Substitutions in a minibinder against endo-1,4-beta-xylanase

A phenylalanine, set on a helix beside a glutamate and a lysine, marks the site on endo-1,4-beta-xylanase from Actinomycetes that this 85-residue, three-helix binder faces. All structures and binding outcomes here are computed predictions, not measurements.

Target sequence: MTEDPEFRRERMTDPSAQLLRPIIHQWVTADVVNFEAFKLSTADKRDSNRLSIARGAATSAEQAYRDRADAVRRRCEDNGRPYIAPVGVLGLDLSEVESVEIKSPSGDSSRQPLTVWDDSMNSSRPDDHGHIDYNELPPSDKGAYTLVAKTLVARAQKNGWKYKP

Starting binder: MSLSPEERLRVYRHVARVRDRVLPPLFEIADADVSLETLEAASDISDAKKDLADDALAGGRGPEESEARLDEVAARLEERIRRLR

In silico complex, binder last:
Amino acid sequence: MTEDPEFRRERMTDPSAQLLRPIIHQWVTADVVNFEAFKLSTADKRDSNRLSIARGAATSAEQAYRDRADAVRRRCEDNGRPYIAPVGVLGLDLSEVESVEIKSPSGDSSRQPLTVWDDSMNSSRPDDHGHIDYNELPPSDKGAYTLVAKTLVARAQKNGWKYKP
Amino acid sequence: MSLSPEERLRVYRHVARVRDRVLPPLFEIADADVSLETLEAASDISDAKKDLADDALAGGRGPEESEARLDEVAARLEERIRRLR
Repeated sequence: MTEDPEFRRERMTDPSAQLLRPIIHQWVTADVVNFEAFKLSTADKRDSNRLSIARGAATSAEQAYRDRADAVRRRCEDNGRPYIAPVGVLGLDLSEVESVEIKSPSGDSSRQPLTVWDDSMNSSRPDDHGHIDYNELPPSDKGAYTLVAKTLVARAQKNGWKYKP
Repeated sequence: MSLSPEERLRVYRHVARVRDRVLPPLFEIADADVSLETLEAASDISDAKKDLADDALAGGRGPEESEARLDEVAARLEERIRRLR
């Protein structure tokens, strides 16, 4: 794992803070948002296992949607692929993320491995940007990453769409 | 040399069809009281299908060859899912 020594972040601490996750069409099957919405992509793994969110204190669900749609459109144009718009925006509050528990491999303890950070002070990040940090999960435990992603998407979907165009 | 816009769209639509065949059954299993093996399989299947669009759209292959390779991967993933049931 390579870390930029200039990278700065601040731990988010307000349990009611809203975390917004724009949902792309690839994560939706038969109107169900699957665990991939909270699975680390290859790009996320290169970004030190940080899963991007938009901070509700700095933006709205509609604005987060439009920003994601613009980014998807540009990426599709740059790569010669058809544009398919994002589906909408889901949300979690900070307590819903931080309360996810994972048992140790032995099953004799549990912990809360997820933390959430404001990283918007970096010039490489949008002004509303934050991330969920997955680095407390064991790197070899693919099941733990899947369980976390499944838990987060289930909670986000239970909260309902924060924005749907 | 490379796929035409129409051929790229054809391949991309086939990627979507493979996704639709494979992930919902695994997600149905994952909604039950699931084993660690099933959770790991879901991760592996997600990783496998993510790279298919980029690989299928890479130069040197016609759309029929790209679709055939996607179908081969789909068959392997469907067999893996069947074994988990």

Initially, binder helix 2 runs across target Phe35, Glu36 and Lys39 and the target helix bearing Lys142, while helix 1 reaches target Asn34, Pro82 and Lys150. Each step modifies the parent, meaning the best design so far.

In step 1, Leu9Pro/Asp44Leu is predicted to leave the binder holding the target far less tightly. In the parent, Leu9 rests on target Pro82 and Asp44 pairs with target Lys142. The variant cannot be placed reliably on the target. Proline may disrupt helix 1, and leucine cannot form the salt bridge, but their effects are not separated. The parent stays.

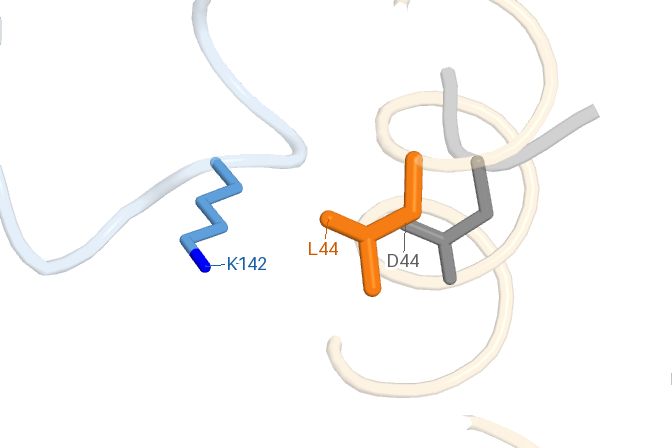
Asp44Leu beside target Lys142, with the old side chain gray, the new one orange and the target blue. Each close-up shows one of several predicted models, with close polar atoms joined by dashes; the text goes by what most predictions agree on, which may be fewer bonds.

Assuming the binder acquires Val34Glu/Leu36Arg in step 2, the complex is expected to be more stable. Loop residue Val34 has no regular partner, whereas glutamate forms a salt bridge with target Lys150. On helix 2, Arg36 keeps leucine's contact with target Gly143, pairs with target Asp141 and hydrogen-bonds to the backbone of target Lys103. Both plausibly help by complementing target charges, and both are carried forward.

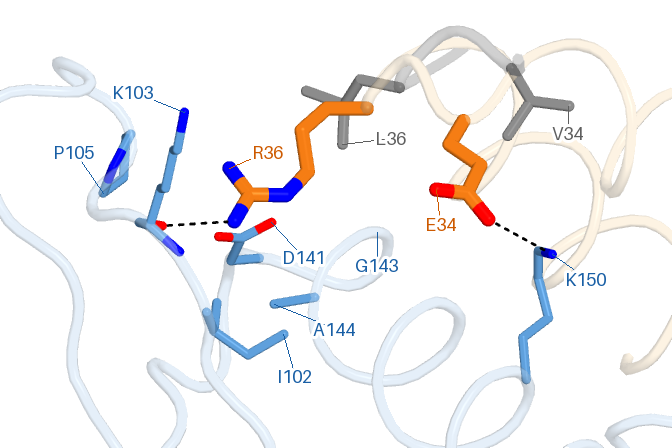
Val34Glu/Leu36Arg with target Lys103, Asp141, Gly143 and Lys150.

Under the Arg21Glu/Arg61Gly variant of step 3, the modelled interaction is essentially unaffected. Neither position, one on helix 1 and one in a loop, engages the target consistently before or after, which probably explains the tolerance. The parent is retained.

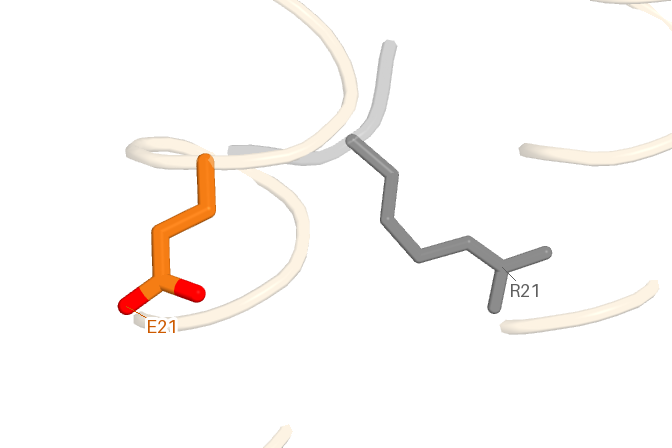
Arg21Glu, with the old binder laid onto the new pose and no target residue near enough to draw.

In step 4, Arg36Leu/Ser43Gln leaves predicted binding much weaker and is discarded. Leu36 only grazes target Asp141 and Gly143, giving up arginine's salt bridge and backbone hydrogen bond. Gln43 lies against target Lys39 and hydrogen-bonds to target Thr146, both scarcely reached by serine. Losing arginine is a likely cost, although the larger residue at 43 may contribute.

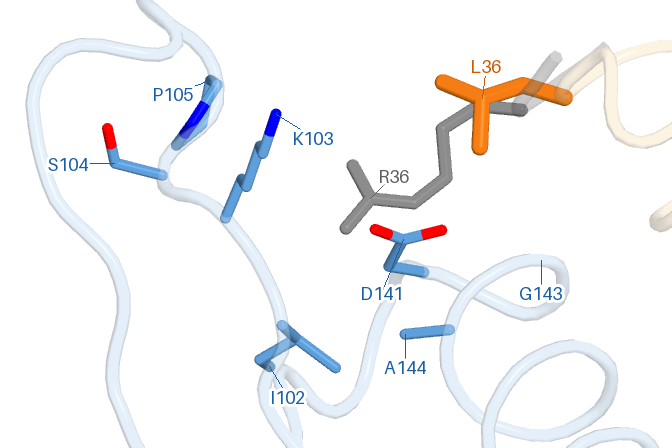
Arg36Leu with target Lys103, Asp141 and Gly143.

With Leu39Val/Ser46Asn in step 5, the complex is computed to be about as stable as before. Like leucine, Val39 on helix 2 covers target Gly143, Thr146, Leu147 and Lys150, though its backbone hydrogen bond to Thr146 lapses. Asn46 loses serine's hydrogen bond to target Glu36. New hydrogen bonds from binder Arg8 and Glu40 may compensate. The parent stays.

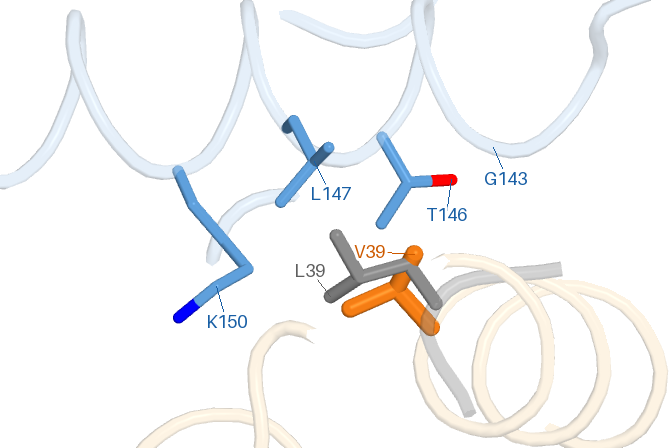
Leu39Val with target Gly143, Thr146, Leu147 and Lys150.

Under Tyr12Glu/Asp47Glu in step 6, interaction is predicted to be disfavoured. Tyr12 on helix 1 lies across target Arg81 and Pro82, while glutamate pairs with Arg81 but leaves Pro82. Glu47 keeps aspartate's salt bridge to target Lys39 and adds one to target Lys45. The extra ion pairs perhaps fail to repay the lost nonpolar packing, and neither substitution is kept.

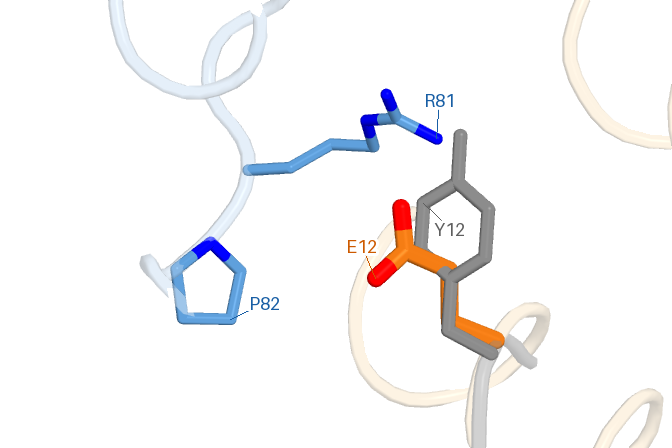
Tyr12Glu with target Arg81 and Pro82.

In step 7, Arg19Glu/Ala30Gly is expected to loosen binding and is set aside. Arg19 on helix 1 hydrogen-bonds to the backbone of target Gln26 and Val28, whereas glutamate finds no lasting partner. Gly30 preserves alanine's backbone bond to target Lys150. The cost could come from the lost hydrogen bonds, the new negative charge or glycine's poor helix propensity.

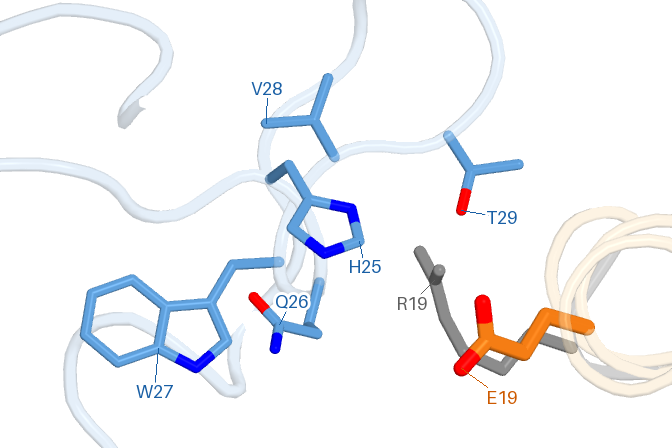
Arg19Glu with target residues His25 through Thr29.

If the binder acquires Ser43Tyr/Ser46Trp in step 8, the modelled complex is less stable. Tyr43 extends beyond serine onto target Lys39, Lys142 and Tyr145, and Trp46 adds target Phe35 to serine's contacts. However, binder Ala42 leaves Phe35 and binder Asp47 loses its salt bridge to target Lys39, suggesting that the rings crowd helix 2. The parent is unchanged.

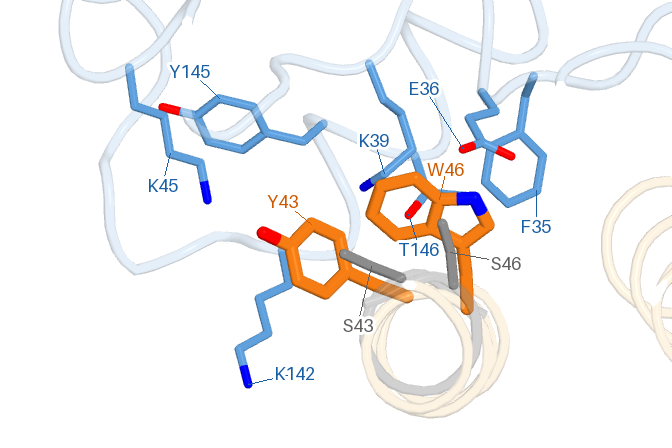
Ser43Tyr/Ser46Trp with target Phe35, Glu36, Lys39, Lys142 and Tyr145.

Under the Pro5Leu/Ser46Val variant of step 9, interaction is predicted to be favoured, and this becomes the parent. Val46 surrenders serine's hydrogen bond to target Glu36 but sits against target Phe35 as well as Glu36 and Lys39. Binder Ser43 gains a hydrogen bond to that lysine, while Asp44 loses its bridge to target Lys142. A compact nonpolar group plausibly suits the phenylalanine. Position 5 has no persistent contact either way, but its contribution cannot be excluded.

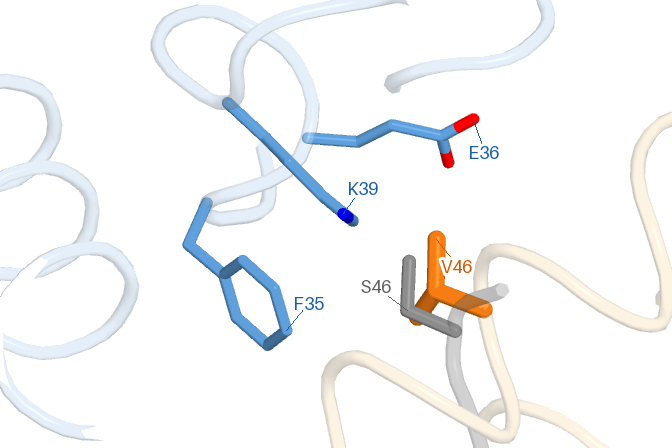
Ser46Val with target Phe35, Glu36 and Lys39.

In step 10, Ala16Lys/Arg19Gln tightens computed binding, and both substitutions are adopted. Where alanine has no partner, Lys16 hydrogen-bonds to the backbone of target His25 and Val28. Position 19 only brushes the target, as arginine in this parent or as glutamine. Binder Tyr12 also shifts from target Arg81 and Pro82 to His25 and Ile84. Position 16 may be the better place for a donor to this backbone, though the pair is only tested together.

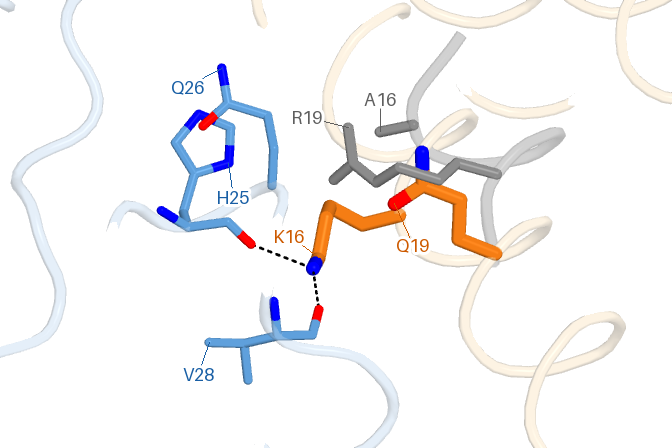
Ala16Lys/Arg19Gln with target His25, Gln26 and Val28.

Given Leu39Tyr/Asp54Tyr in step 11, the complex is expected to be far less stable. Tyr39 touches the same target residues as leucine, but binder Glu34 loses its packing and salt bridge with target Lys150, possibly displaced by the ring. Position 54 goes from glancing contact with target Arg81 to none that persists. The parent stands.

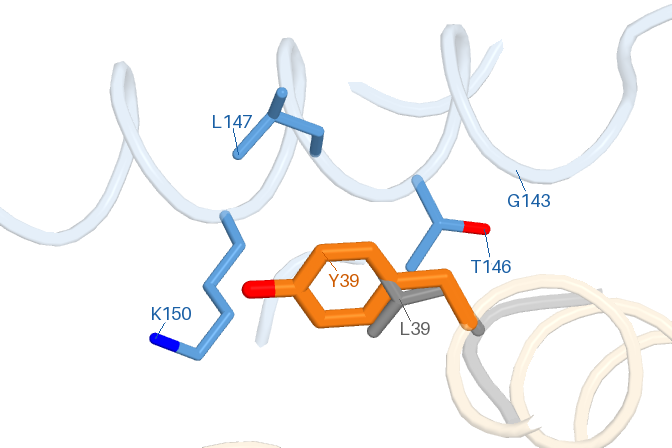
Leu39Tyr with target Gly143, Thr146, Leu147 and Lys150.

Under Leu5Met/Leu39Ile in step 12, the predicted interaction is little changed, and the parent stays. Met5 adds target Arg81 to leucine's contact with Pro82. Ile39, like valine earlier, retains the packing without the backbone bond to target Thr146, so aliphatic coverage seems to matter more than that bond.

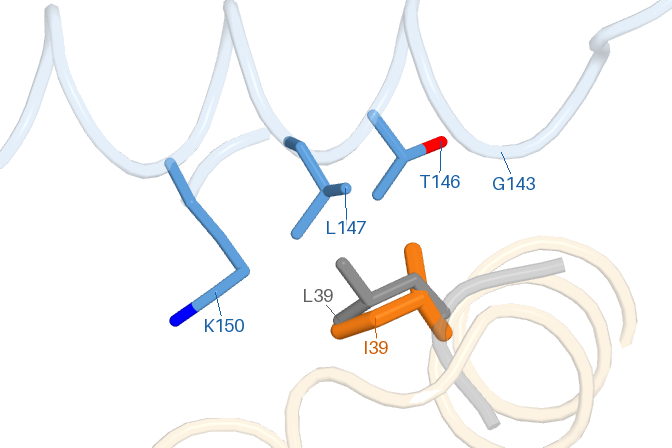
Leu39Ile with target Gly143, Thr146, Leu147 and Lys150.

In step 13, Ala68Arg/Ala75Ser leaves modelled binding about as tight as before. Both positions lie on helix 3, and neither the alanines nor their polar replacements engage the target steadily. Neither substitution is carried forward.

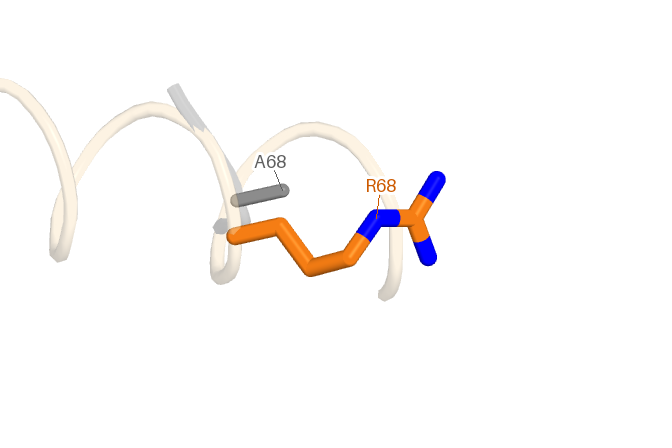
Ala68Arg, with no target residue near enough to draw.

Assuming the binder takes on Tyr12Ile/Asp47Glu in step 14, the complex is predicted to be about equally stable. Ile12 gives up tyrosine's hydrogen bond to target His25 and only skims target Ile84, while Glu47 maintains the bridge to target Lys39. Tyrosine thus appears dispensable here. This points to Glu12 as the liability in step 6, although the parents differ. The present parent is kept.

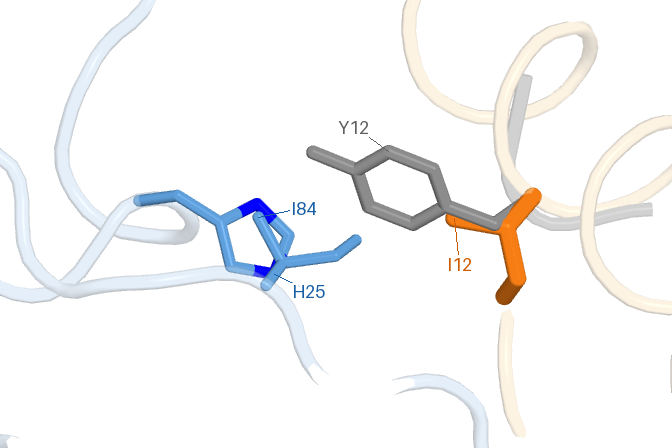
Tyr12Ile with target His25 and Ile84.

Under Gln19Met/Leu23Val in step 15, interaction is computed to be strongly disfavoured. Met19 loses glutamine's marginal contact with target Thr29, and Val23 hardly reaches that threonine, on which leucine rests. Binder Lys16, Asp20 and Phe27 also lose contacts with target Val28, Ala30 and Thr29, respectively. Leucine's length may help seat helix 1 on this loop. The variant is dropped.

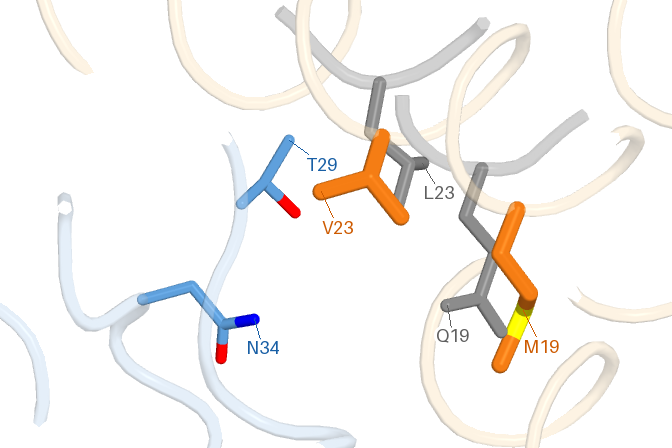
Gln19Met/Leu23Val with target Thr29 and Asn34.

In step 16, Phe27Met/Asp47Glu is predicted to weaken binding greatly and is not adopted. Phe27 on helix 1 spans target Thr29, Asn34 and Phe35, whereas methionine keeps only Asn34. Glu47 still pairs with target Lys39. Because Asp47Glu is tolerated in step 14 on the same parent, losing the broad aromatic face is the likelier cause.

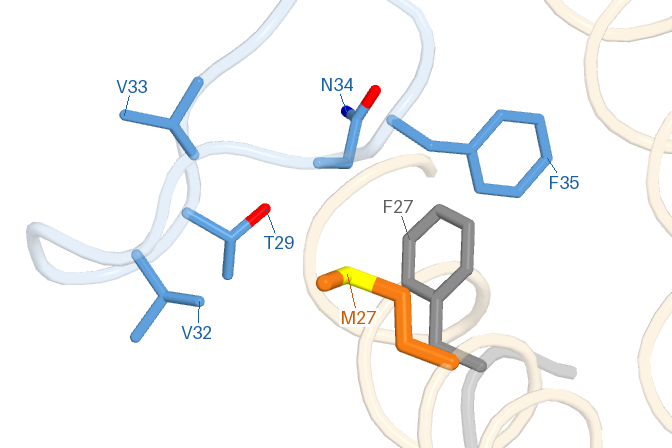
Phe27Met with target Thr29, Asn34 and Phe35.

The best design overall comes from step 10. It carries Pro5Leu/Ala16Lys/Arg19Gln/Val34Glu/Leu36Arg/Ser46Val and is predicted to bind far better than the start, with a confidently modelled interface.

Final binder: MSLSLEERLRVYRHVKRVQDRVLPPLFEIADADESRETLEAASDIVDAKKDLADDALAGGRGPEESEARLDEVAARLEERIRRLR

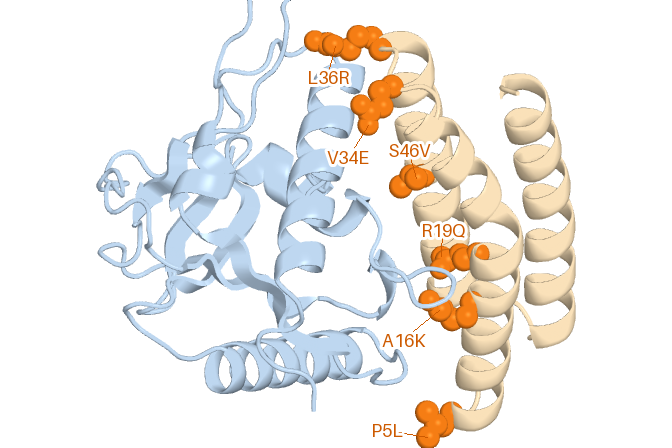
The final complex, with the target pale blue, the binder pale orange and side chains that differ from the start as orange spheres.

The predictions favour closely fitted nonpolar side chains on the binder: an aromatic at 27 and leucine at 23 over target Thr29, compact valine at 46 against target Phe35, and an aliphatic residue at 39 beside target Leu147. Around these, they favour complementary charges, with binder Glu34 facing target Lys150, Arg36 facing target Asp141 and an acid at 47 facing target Lys39, along with Lys16 donating hydrogen bonds to the target backbone. Since the substitutions come in pairs, these individual preferences remain inferences. The predictions argue against large rings at binder positions 39, 43 and 46, acids at 12 and 19, proline or glycine within helix 1, and giving up Leu23, Phe27 or Arg36.